# Minibinder mutations against a Roseateles receiver domain

The target is a response regulator receiver domain-containing protein from Roseateles.

Target sequence: MTDVPPTALRVLVIDDDPEGARTLSELFRCYGCATAVAYSGRVGLRLSKLFRPELVFVDFDMPDMNGLEVVAEAKVIDAEDGRHATYVCLTAGGPEITQEKADAAGFSRLLYKPLKVTDLLAVLLTARPGNFTAGTDVPAIRPARNTEVDRPPRH

Starting binder: NLPPPITEEEFNALLQIIEDYEENPEGDLADFMYRFLSLFLGLRLRIRDPEKKEALIDRFLETLEKAEQ

Backbone model:
């Protein structure tokens, strides 16, 4: 196992399905990404500020917030920090989320479940760094770690 | 301050991973993915030419899609 370097791509997964979220996070960690997982929209927004992700996967269908609400608030957080993260919406389908709505909300991609590895890797390979150097935006925060801010289900 | 640009040797190492798998597609797909992604993600900020970067990514993804069929 390779250690996660300080310049590793920071990936946040926001999905209320704990097995799905952890599986996706573990995939990216194996490729050398720094990852964090949130099992709700609200926790995801807190992690956006603390973890400062460069790539964020947001499930559309969550009990507390839908993915459009999450990205709207996350982009405000980004702007306050002088950052720009790449946002990818995940959906099982349905009329409530369309490519047009996802684009208007500022998602780079809308991916349909079940997720294809090639789509995930395409997103990973094309993600742009979201760090801006305008100002002193590095908070006095502990280094990124595999944080389980929510109480994830056991095993 | 930007990191130093990718060297020709480093870029060719990425290409070689793809070429090795293309020449032996019965090889270990998981190992191919791991080797390419681990190296690429470590070098991502140093590939400054967008056309070279896009071509590299396209070739990797095309190879991967063929292997998944």
């Amino acid at each position: 196992m390779t250690d996660v370097p300080p310049t590793a791509l920071r990936v946040l997964v926001i999905d209320d399905d704990p097995e799905g979220a952890r599986t996706l996070s573990e995939l990216f960690r194996c490729y050398g990404c720094a990852t964090a997982v949130a099992y709700s929209g609200r926790v995801g927004l807190r992690l956006s500020k603390l973890f400062r992700p460069e790539l964020v996967f947001v499930d559309f269908d969550m009990p507390d917030m839908n993915g459009l609400e999450v990205v709207a608030e996350a982009k405000v957080i980004d702007a306050e920090d002088g950052r720009h993260a790449t946002y990818v919406c995940l959906t099982a389908g349905g009329p409530e989320i369309t490519q047009e709505k996802a684009d208007a909300a500022g998602f780079s991609r809308l991916l349909y479940k079940p997720l294809k590895v090639t789509d995930l890797l395409a997103v990973l390979l094309t993600a742009r760094p979201g760090n801006f150097t305008a100002g002193t935006d590095v908070p006095a925060i502990r280094p990124a770690r595999n944080t389980e801010v929510d109480r994830p289900p056991r095993h | 301050n930007l990191p130093p640009p990718i060297t020709e040797e480093e870029f060719n190492a990425l290409l070689q991973i793809i070429e090795d798998y293309e020449e032996n597609p019965e090889g270990d797909l998981a190992d191919f993915m791991y080797r390419f992604l681990s190296l690429f993600l470590g070098l991502r900020l140093r590939i400054r030419d967008p056309e070279k970067k896009e071509a590299l990514i396209d070739r990797f993804l095309e190879t991967l899609e063929k292997a998944e069929q």

All structures and outcomes here are computed predictions, with no laboratory measurement behind them.

## Mutant 1: R44L

Q: Arg44, on binder helix 2, hydrogen-bonds to the target's Thr7 backbone, touches its Leu9 and forms a salt bridge with its Glu54. How does R44L stack up against the starting design, our initial template?

A: Behind it in predicted binding, so the template stays. The mutant cannot be placed reliably on the target, probably because leucine can make neither polar interaction.

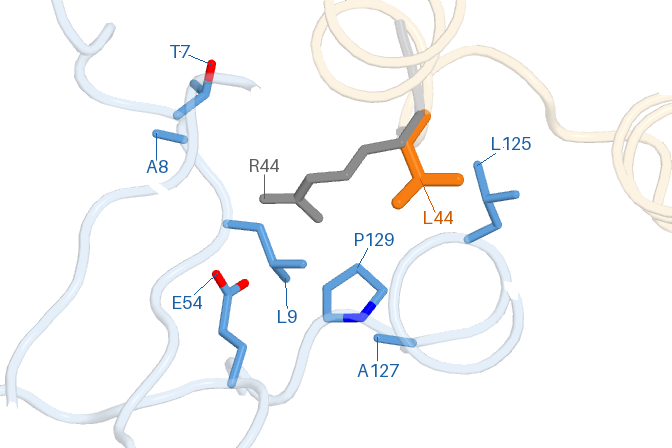
R44L overlaid on the template's pose, with the old side chain gray, the new one orange and target residues, including Thr7, Leu9 and Glu54, blue. Here and below, any dashes link polar atoms that lie close in one sampled model; the text follows the consensus of the predictions, so the two can differ.

## Mutant 2: S38T

Q: Ser38, on binder helix 2, only grazes the target's Cys30 and Tyr31. Does S38T make a better binder?

A: Yes, it is predicted to, and it becomes the template. Thr38 rests against target Tyr31, suggesting that the added methyl group supplies useful nonpolar contact.

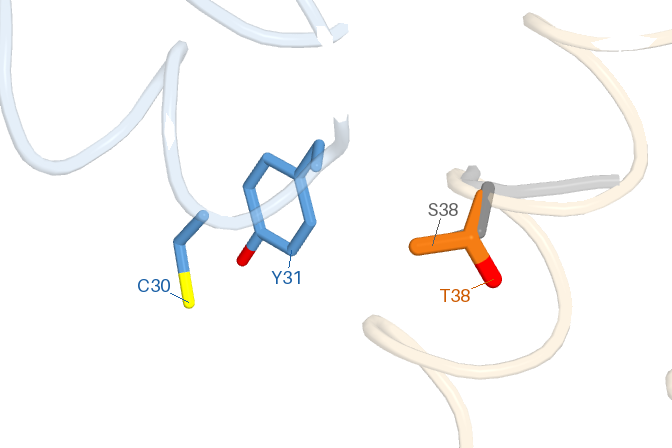
S38T beside target Cys30 and Tyr31.

## Mutant 3: R44L with Thr38 in place

Q: In the new template, binder Arg44 still engages target Thr7, Leu9 and Glu54. Is R44L likely to harm binding here?

A: Yes, the predicted harm is large, and Arg44 stays. No dependable binding arrangement emerges, so Thr38 apparently cannot compensate for losing arginine's polar interactions.

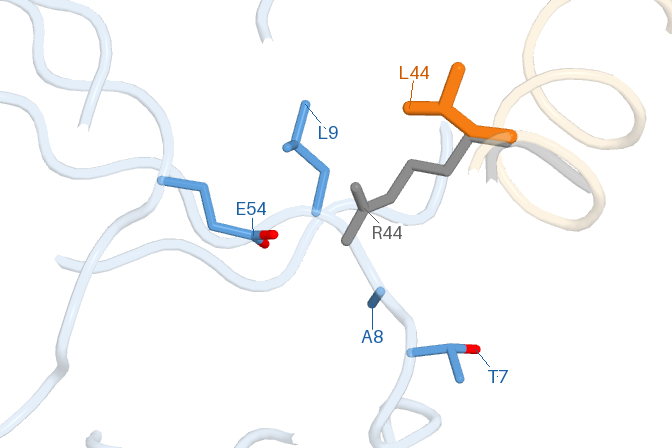
R44L overlaid on the template's pose, near target Thr7, Ala8, Leu9 and Glu54.

## Mutant 4: L37I

Q: Leu37, on binder helix 2, sits against target Tyr31, Leu121 and Leu125. Does L37I disrupt association?

A: No, modelled association is about the same, and the template keeps leucine. Ile37 retains target Tyr31 and Leu121 but loses Leu125, which binder Phe36 picks up. A similarly sized aliphatic side chain seems acceptable here.

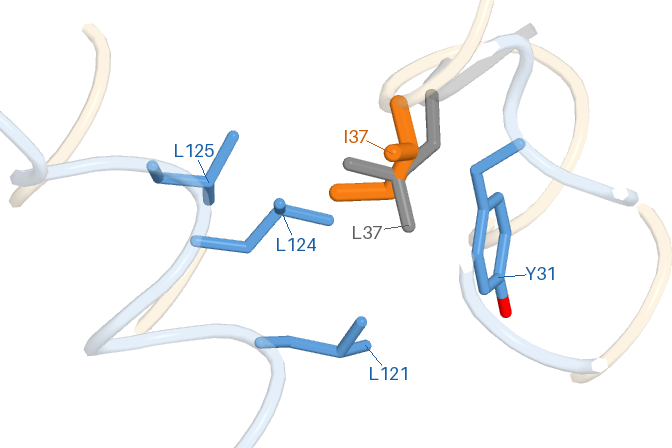
L37I among target Tyr31, Leu121, Leu124 and Leu125.

## Mutant 5: L37F

Q: L37F puts an aromatic ring where binder Leu37 meets target Tyr31, Leu121 and Leu125. How does it compare with the template?

A: Far behind in predicted binding, so it is dropped. Its placement is uncertain. Although hydrophobic, phenylalanine may be too broad and rigid for this space.

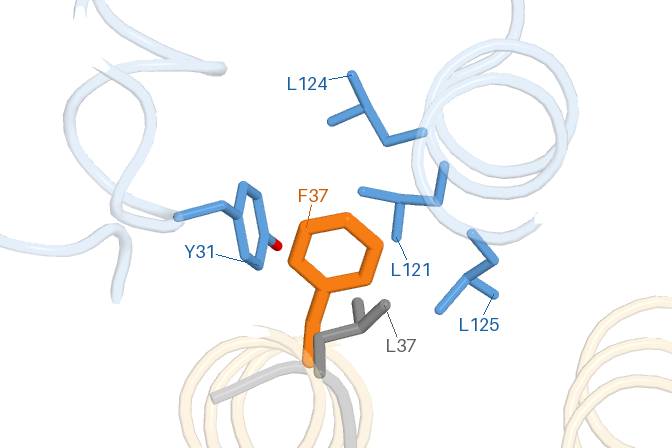
L37F with target Tyr31, Leu121, Leu124 and Leu125.

## Mutant 6: T38W

Q: Binder Thr38 leans on target Tyr31. Is the T38W version a better binder?

A: No, it is predicted to be much poorer, and Thr38 stays. No clear docking position is found. A site that accommodates serine and threonine probably lacks room for tryptophan's double ring.

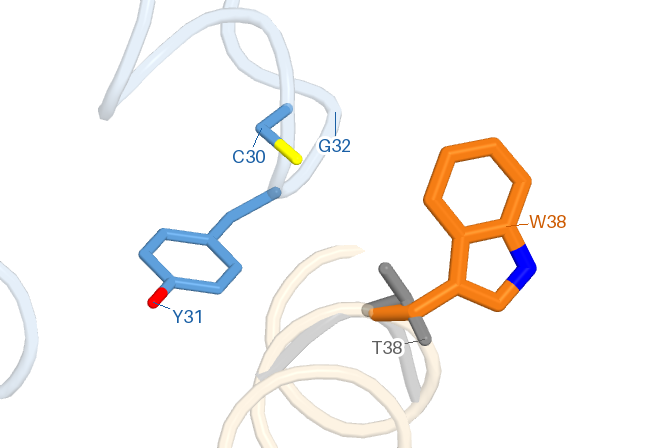
T38W overlaid on the template's pose, beside target Cys30, Tyr31 and Gly32.

## Mutant 7: I57M

Q: Ile57, on binder helix 3, contacts target Leu125 and Thr126. Is I57M likely to be harmful?

A: Yes, binding is expected to suffer greatly, so isoleucine remains. The mutant's contacts cannot be assigned reliably. Flexible methionine may fit this surface less snugly than compact, branched isoleucine.

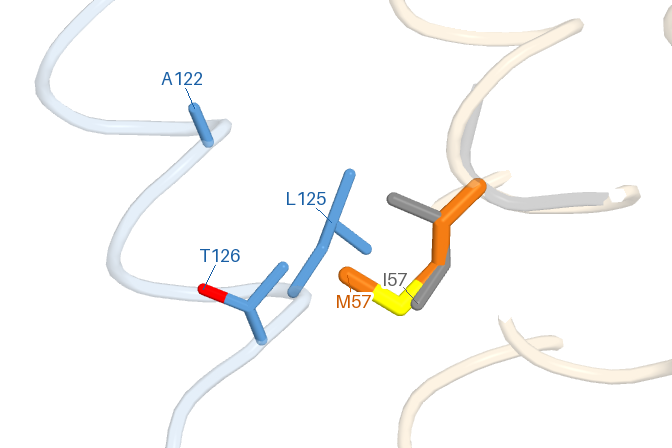
I57M overlaid on the template's pose, near target Ala122, Leu125 and Thr126.

## Mutant 8: R44K

Q: R44K places a different positive side chain where binder Arg44 meets target Thr7, Leu9 and Glu54. Does it disrupt association?

A: Yes, predicted association weakens, and arginine is kept. The complex is poorly defined. Charge alone seems insufficient: arginine's longer reach and forked tip may let it engage the target's backbone and Glu54 together.

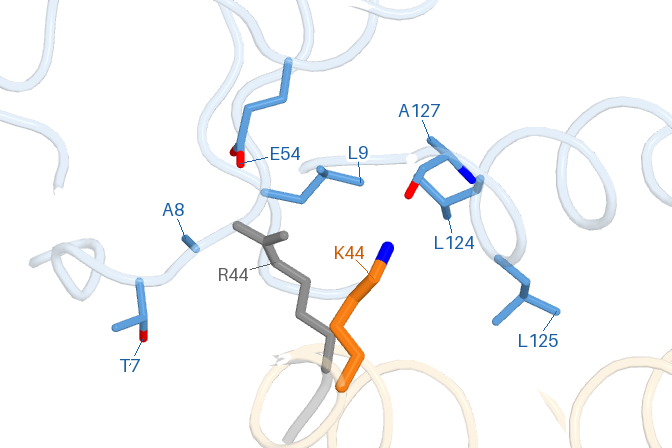
R44K overlaid on the template's pose, near target Thr7, Leu9 and Glu54.

## Mutant 9: L61W

Q: Leu61, on binder helix 3, nestles against target Leu121, Ala122 and Leu125. Where does L61W stand against the template?

A: Behind it in computed binding, so it is set aside. No trustworthy pose results, perhaps because tryptophan crowds the target helix.

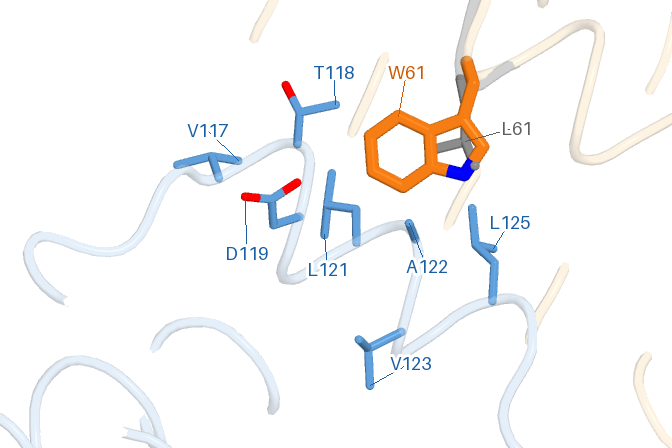
L61W overlaid on the template's pose, by target Leu121, Ala122 and Leu125.

## Mutant 10: L37Y

Q: Binder Leu37 touches target Tyr31, Leu121 and Leu125. Does L37Y give a better binder?

A: No, the prediction is a far poorer one, and leucine stays. The binding geometry is unresolved. Tyrosine plausibly forces both a bulky ring and a polar hydroxyl into a tight hydrophobic site.

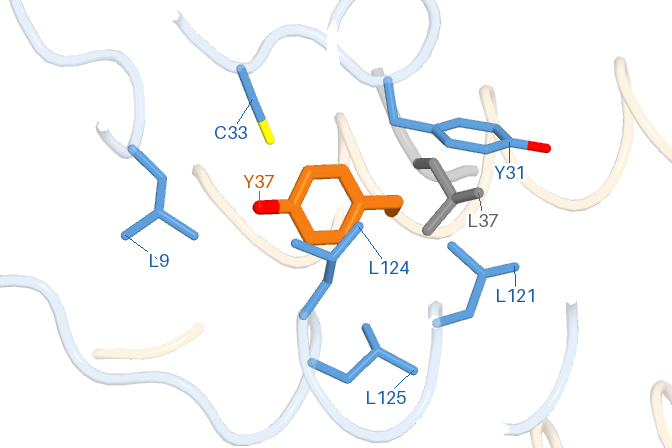
L37Y among target Tyr31, Leu121, Leu124 and Leu125.

## Mutant 11: L37K

Q: L37K introduces a positive charge where binder Leu37 contacts target Tyr31, Leu121 and Leu125. Is harm to binding likely?

A: Yes, severe harm is predicted, and the template is unchanged. No convincing complex emerges, probably because burying a charge among nonpolar side chains is costly.

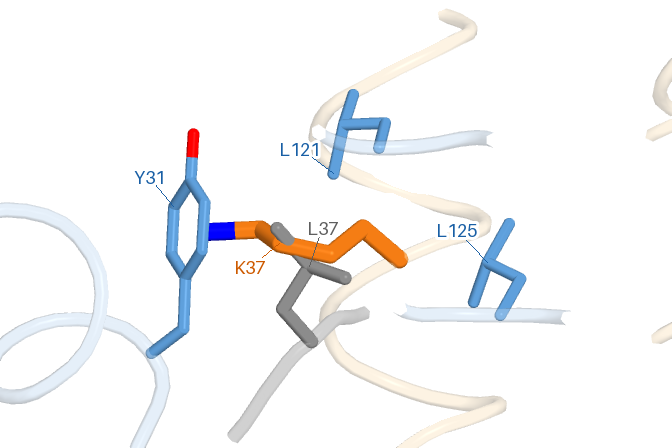
L37K with target Tyr31, Leu121 and Leu125.

## Mutant 12: M33R

Q: Met33, on binder helix 2, lightly brushes target Tyr31, Val117 and Leu121. Does M33R disrupt association?

A: No, computed association is essentially unaffected, and Met33 is retained. Arg33 lies against target Val117 and Leu121. Binder Phe36 gains contact with target Leu125, while binder Phe60 loses target Leu121, so the changes may cancel out.

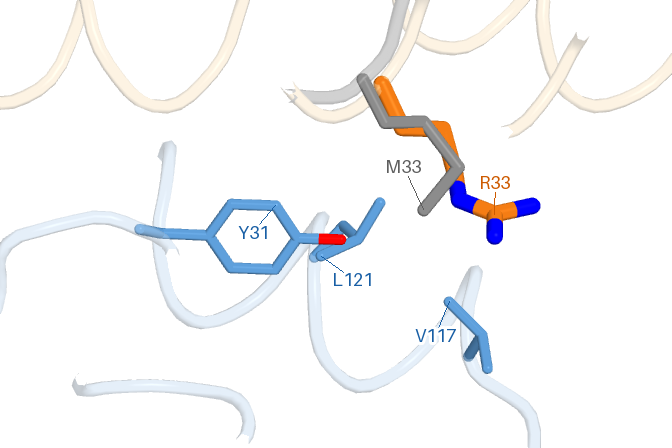
M33R beside target Tyr31, Val117 and Leu121.

## Mutant 13: R44H

Q: Binder Arg44 spans the target's Thr7 backbone, Leu9 and Glu54. How does R44H measure up to the template?

A: Far behind in modelled binding, so it is discarded. Its position on the target is unclear. Histidine, short and mostly uncharged, probably cannot reproduce arginine's links.

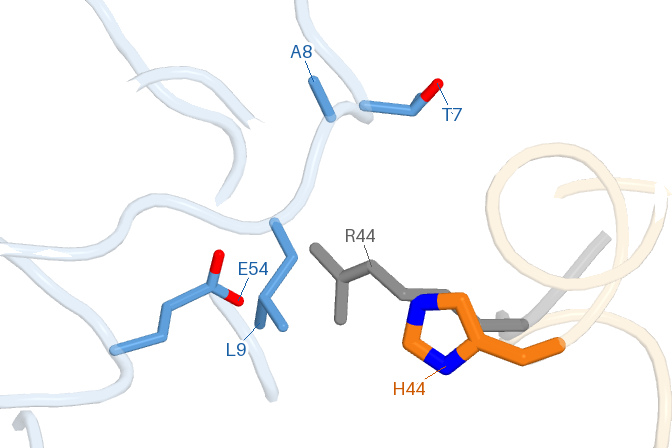
R44H overlaid on the template's pose, near target Thr7, Ala8, Leu9 and Glu54.

## Mutant 14: L61T

Q: Binder Leu61 meets target Leu121, Ala122 and Leu125. Is the L61T mutant the better binder?

A: No, it is expected to bind much more poorly, and leucine remains. The modelled interface is unreliable. Smaller, more polar threonine likely leaves this hydrophobic patch poorly covered.

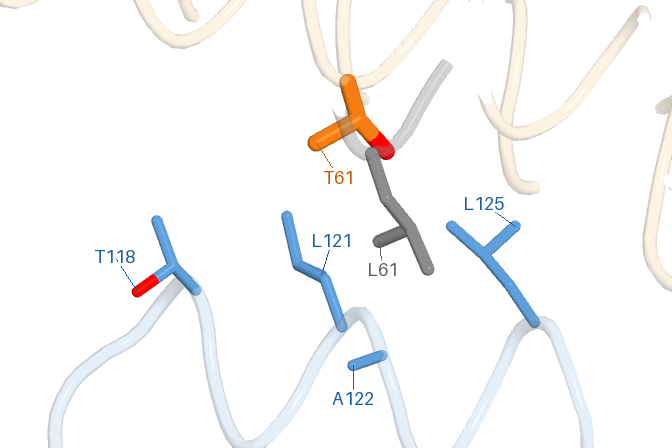
L61T with target Thr118, Leu121, Ala122 and Leu125.

## Mutant 15: L64A

Q: In the template, Leu64 on binder helix 3 makes only glancing contact with target Thr118 and Leu121. Is L64A likely to harm binding?

A: No, it is predicted to help, and it joins S38T in the template. Ala64 just skims target Thr118, but binder Met33 now settles against target Val117 and Leu121, and binder Phe36 against target Leu125. Trimming this side chain may let helix 2 sit closer.

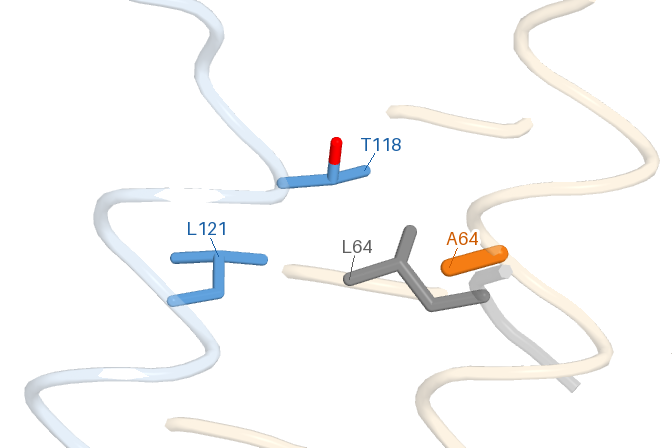
L64A beside target Thr118 and Leu121.

## Mutant 16: E65R

Q: Glu65, on binder helix 3, rests against target Thr118. Does the charge reversal E65R disrupt association?

A: No, predicted association is strongly promoted, and the mutation is kept. Arg65 maintains the contact with target Thr118 and adds a salt bridge to target Asp119, probably turning charge repulsion into attraction.

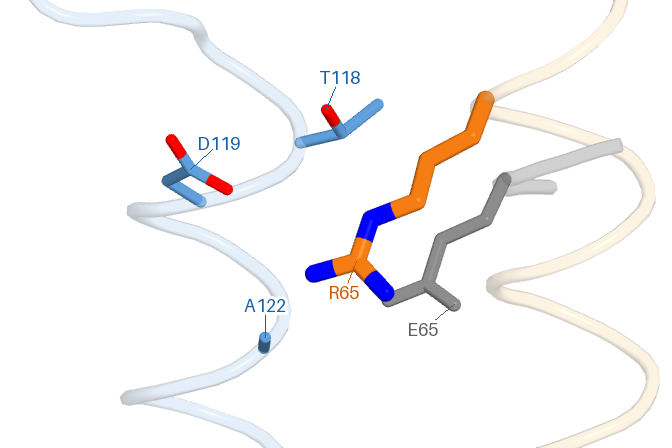
E65R with target Thr118, Asp119 and Ala122.

## The final design: S38T, L64A and E65R

The best design overall carries these three mutations and is predicted to bind far better than the start.

Final binder: NLPPPITEEEFNALLQIIEDYEENPEGDLADFMYRFLTLFLGLRLRIRDPEKKEALIDRFLETARKAEQ

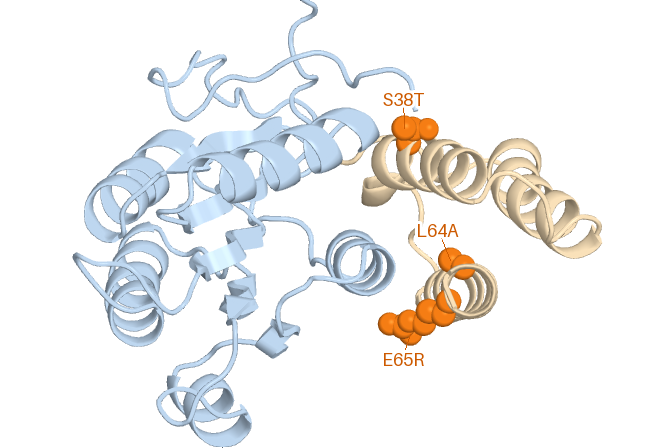
The final complex, with the target pale blue, the binder pale orange and the side chains changed by S38T, L64A and E65R as orange spheres.

## What this target wants from a binder

The predictions favor a closely fitted hydrophobic face over target Tyr31, Leu121, Ala122 and Leu125. On the binder, that means leucine or isoleucine at 37, isoleucine at 57 and leucine at 61, supported by Phe36, Phe40, Leu41 and Phe60. Small residues suit the margins, with threonine preferred at 38 and alanine at 64.

They also favor two binder arginines. Arg44 pairs with target Glu54 and, in the final model, hydrogen-bonds to the target's backbone at Thr7 and Ala8. Arg65 pairs with target Asp119, while nearby binder Glu68 hydrogen-bonds to target Thr118 and the Val117 backbone.

On the binder, the predictions disfavor aromatic rings or lysine at 37, tryptophan at 38, methionine at 57, tryptophan or threonine at 61, glutamate at 65, and replacing Arg44, even with lysine.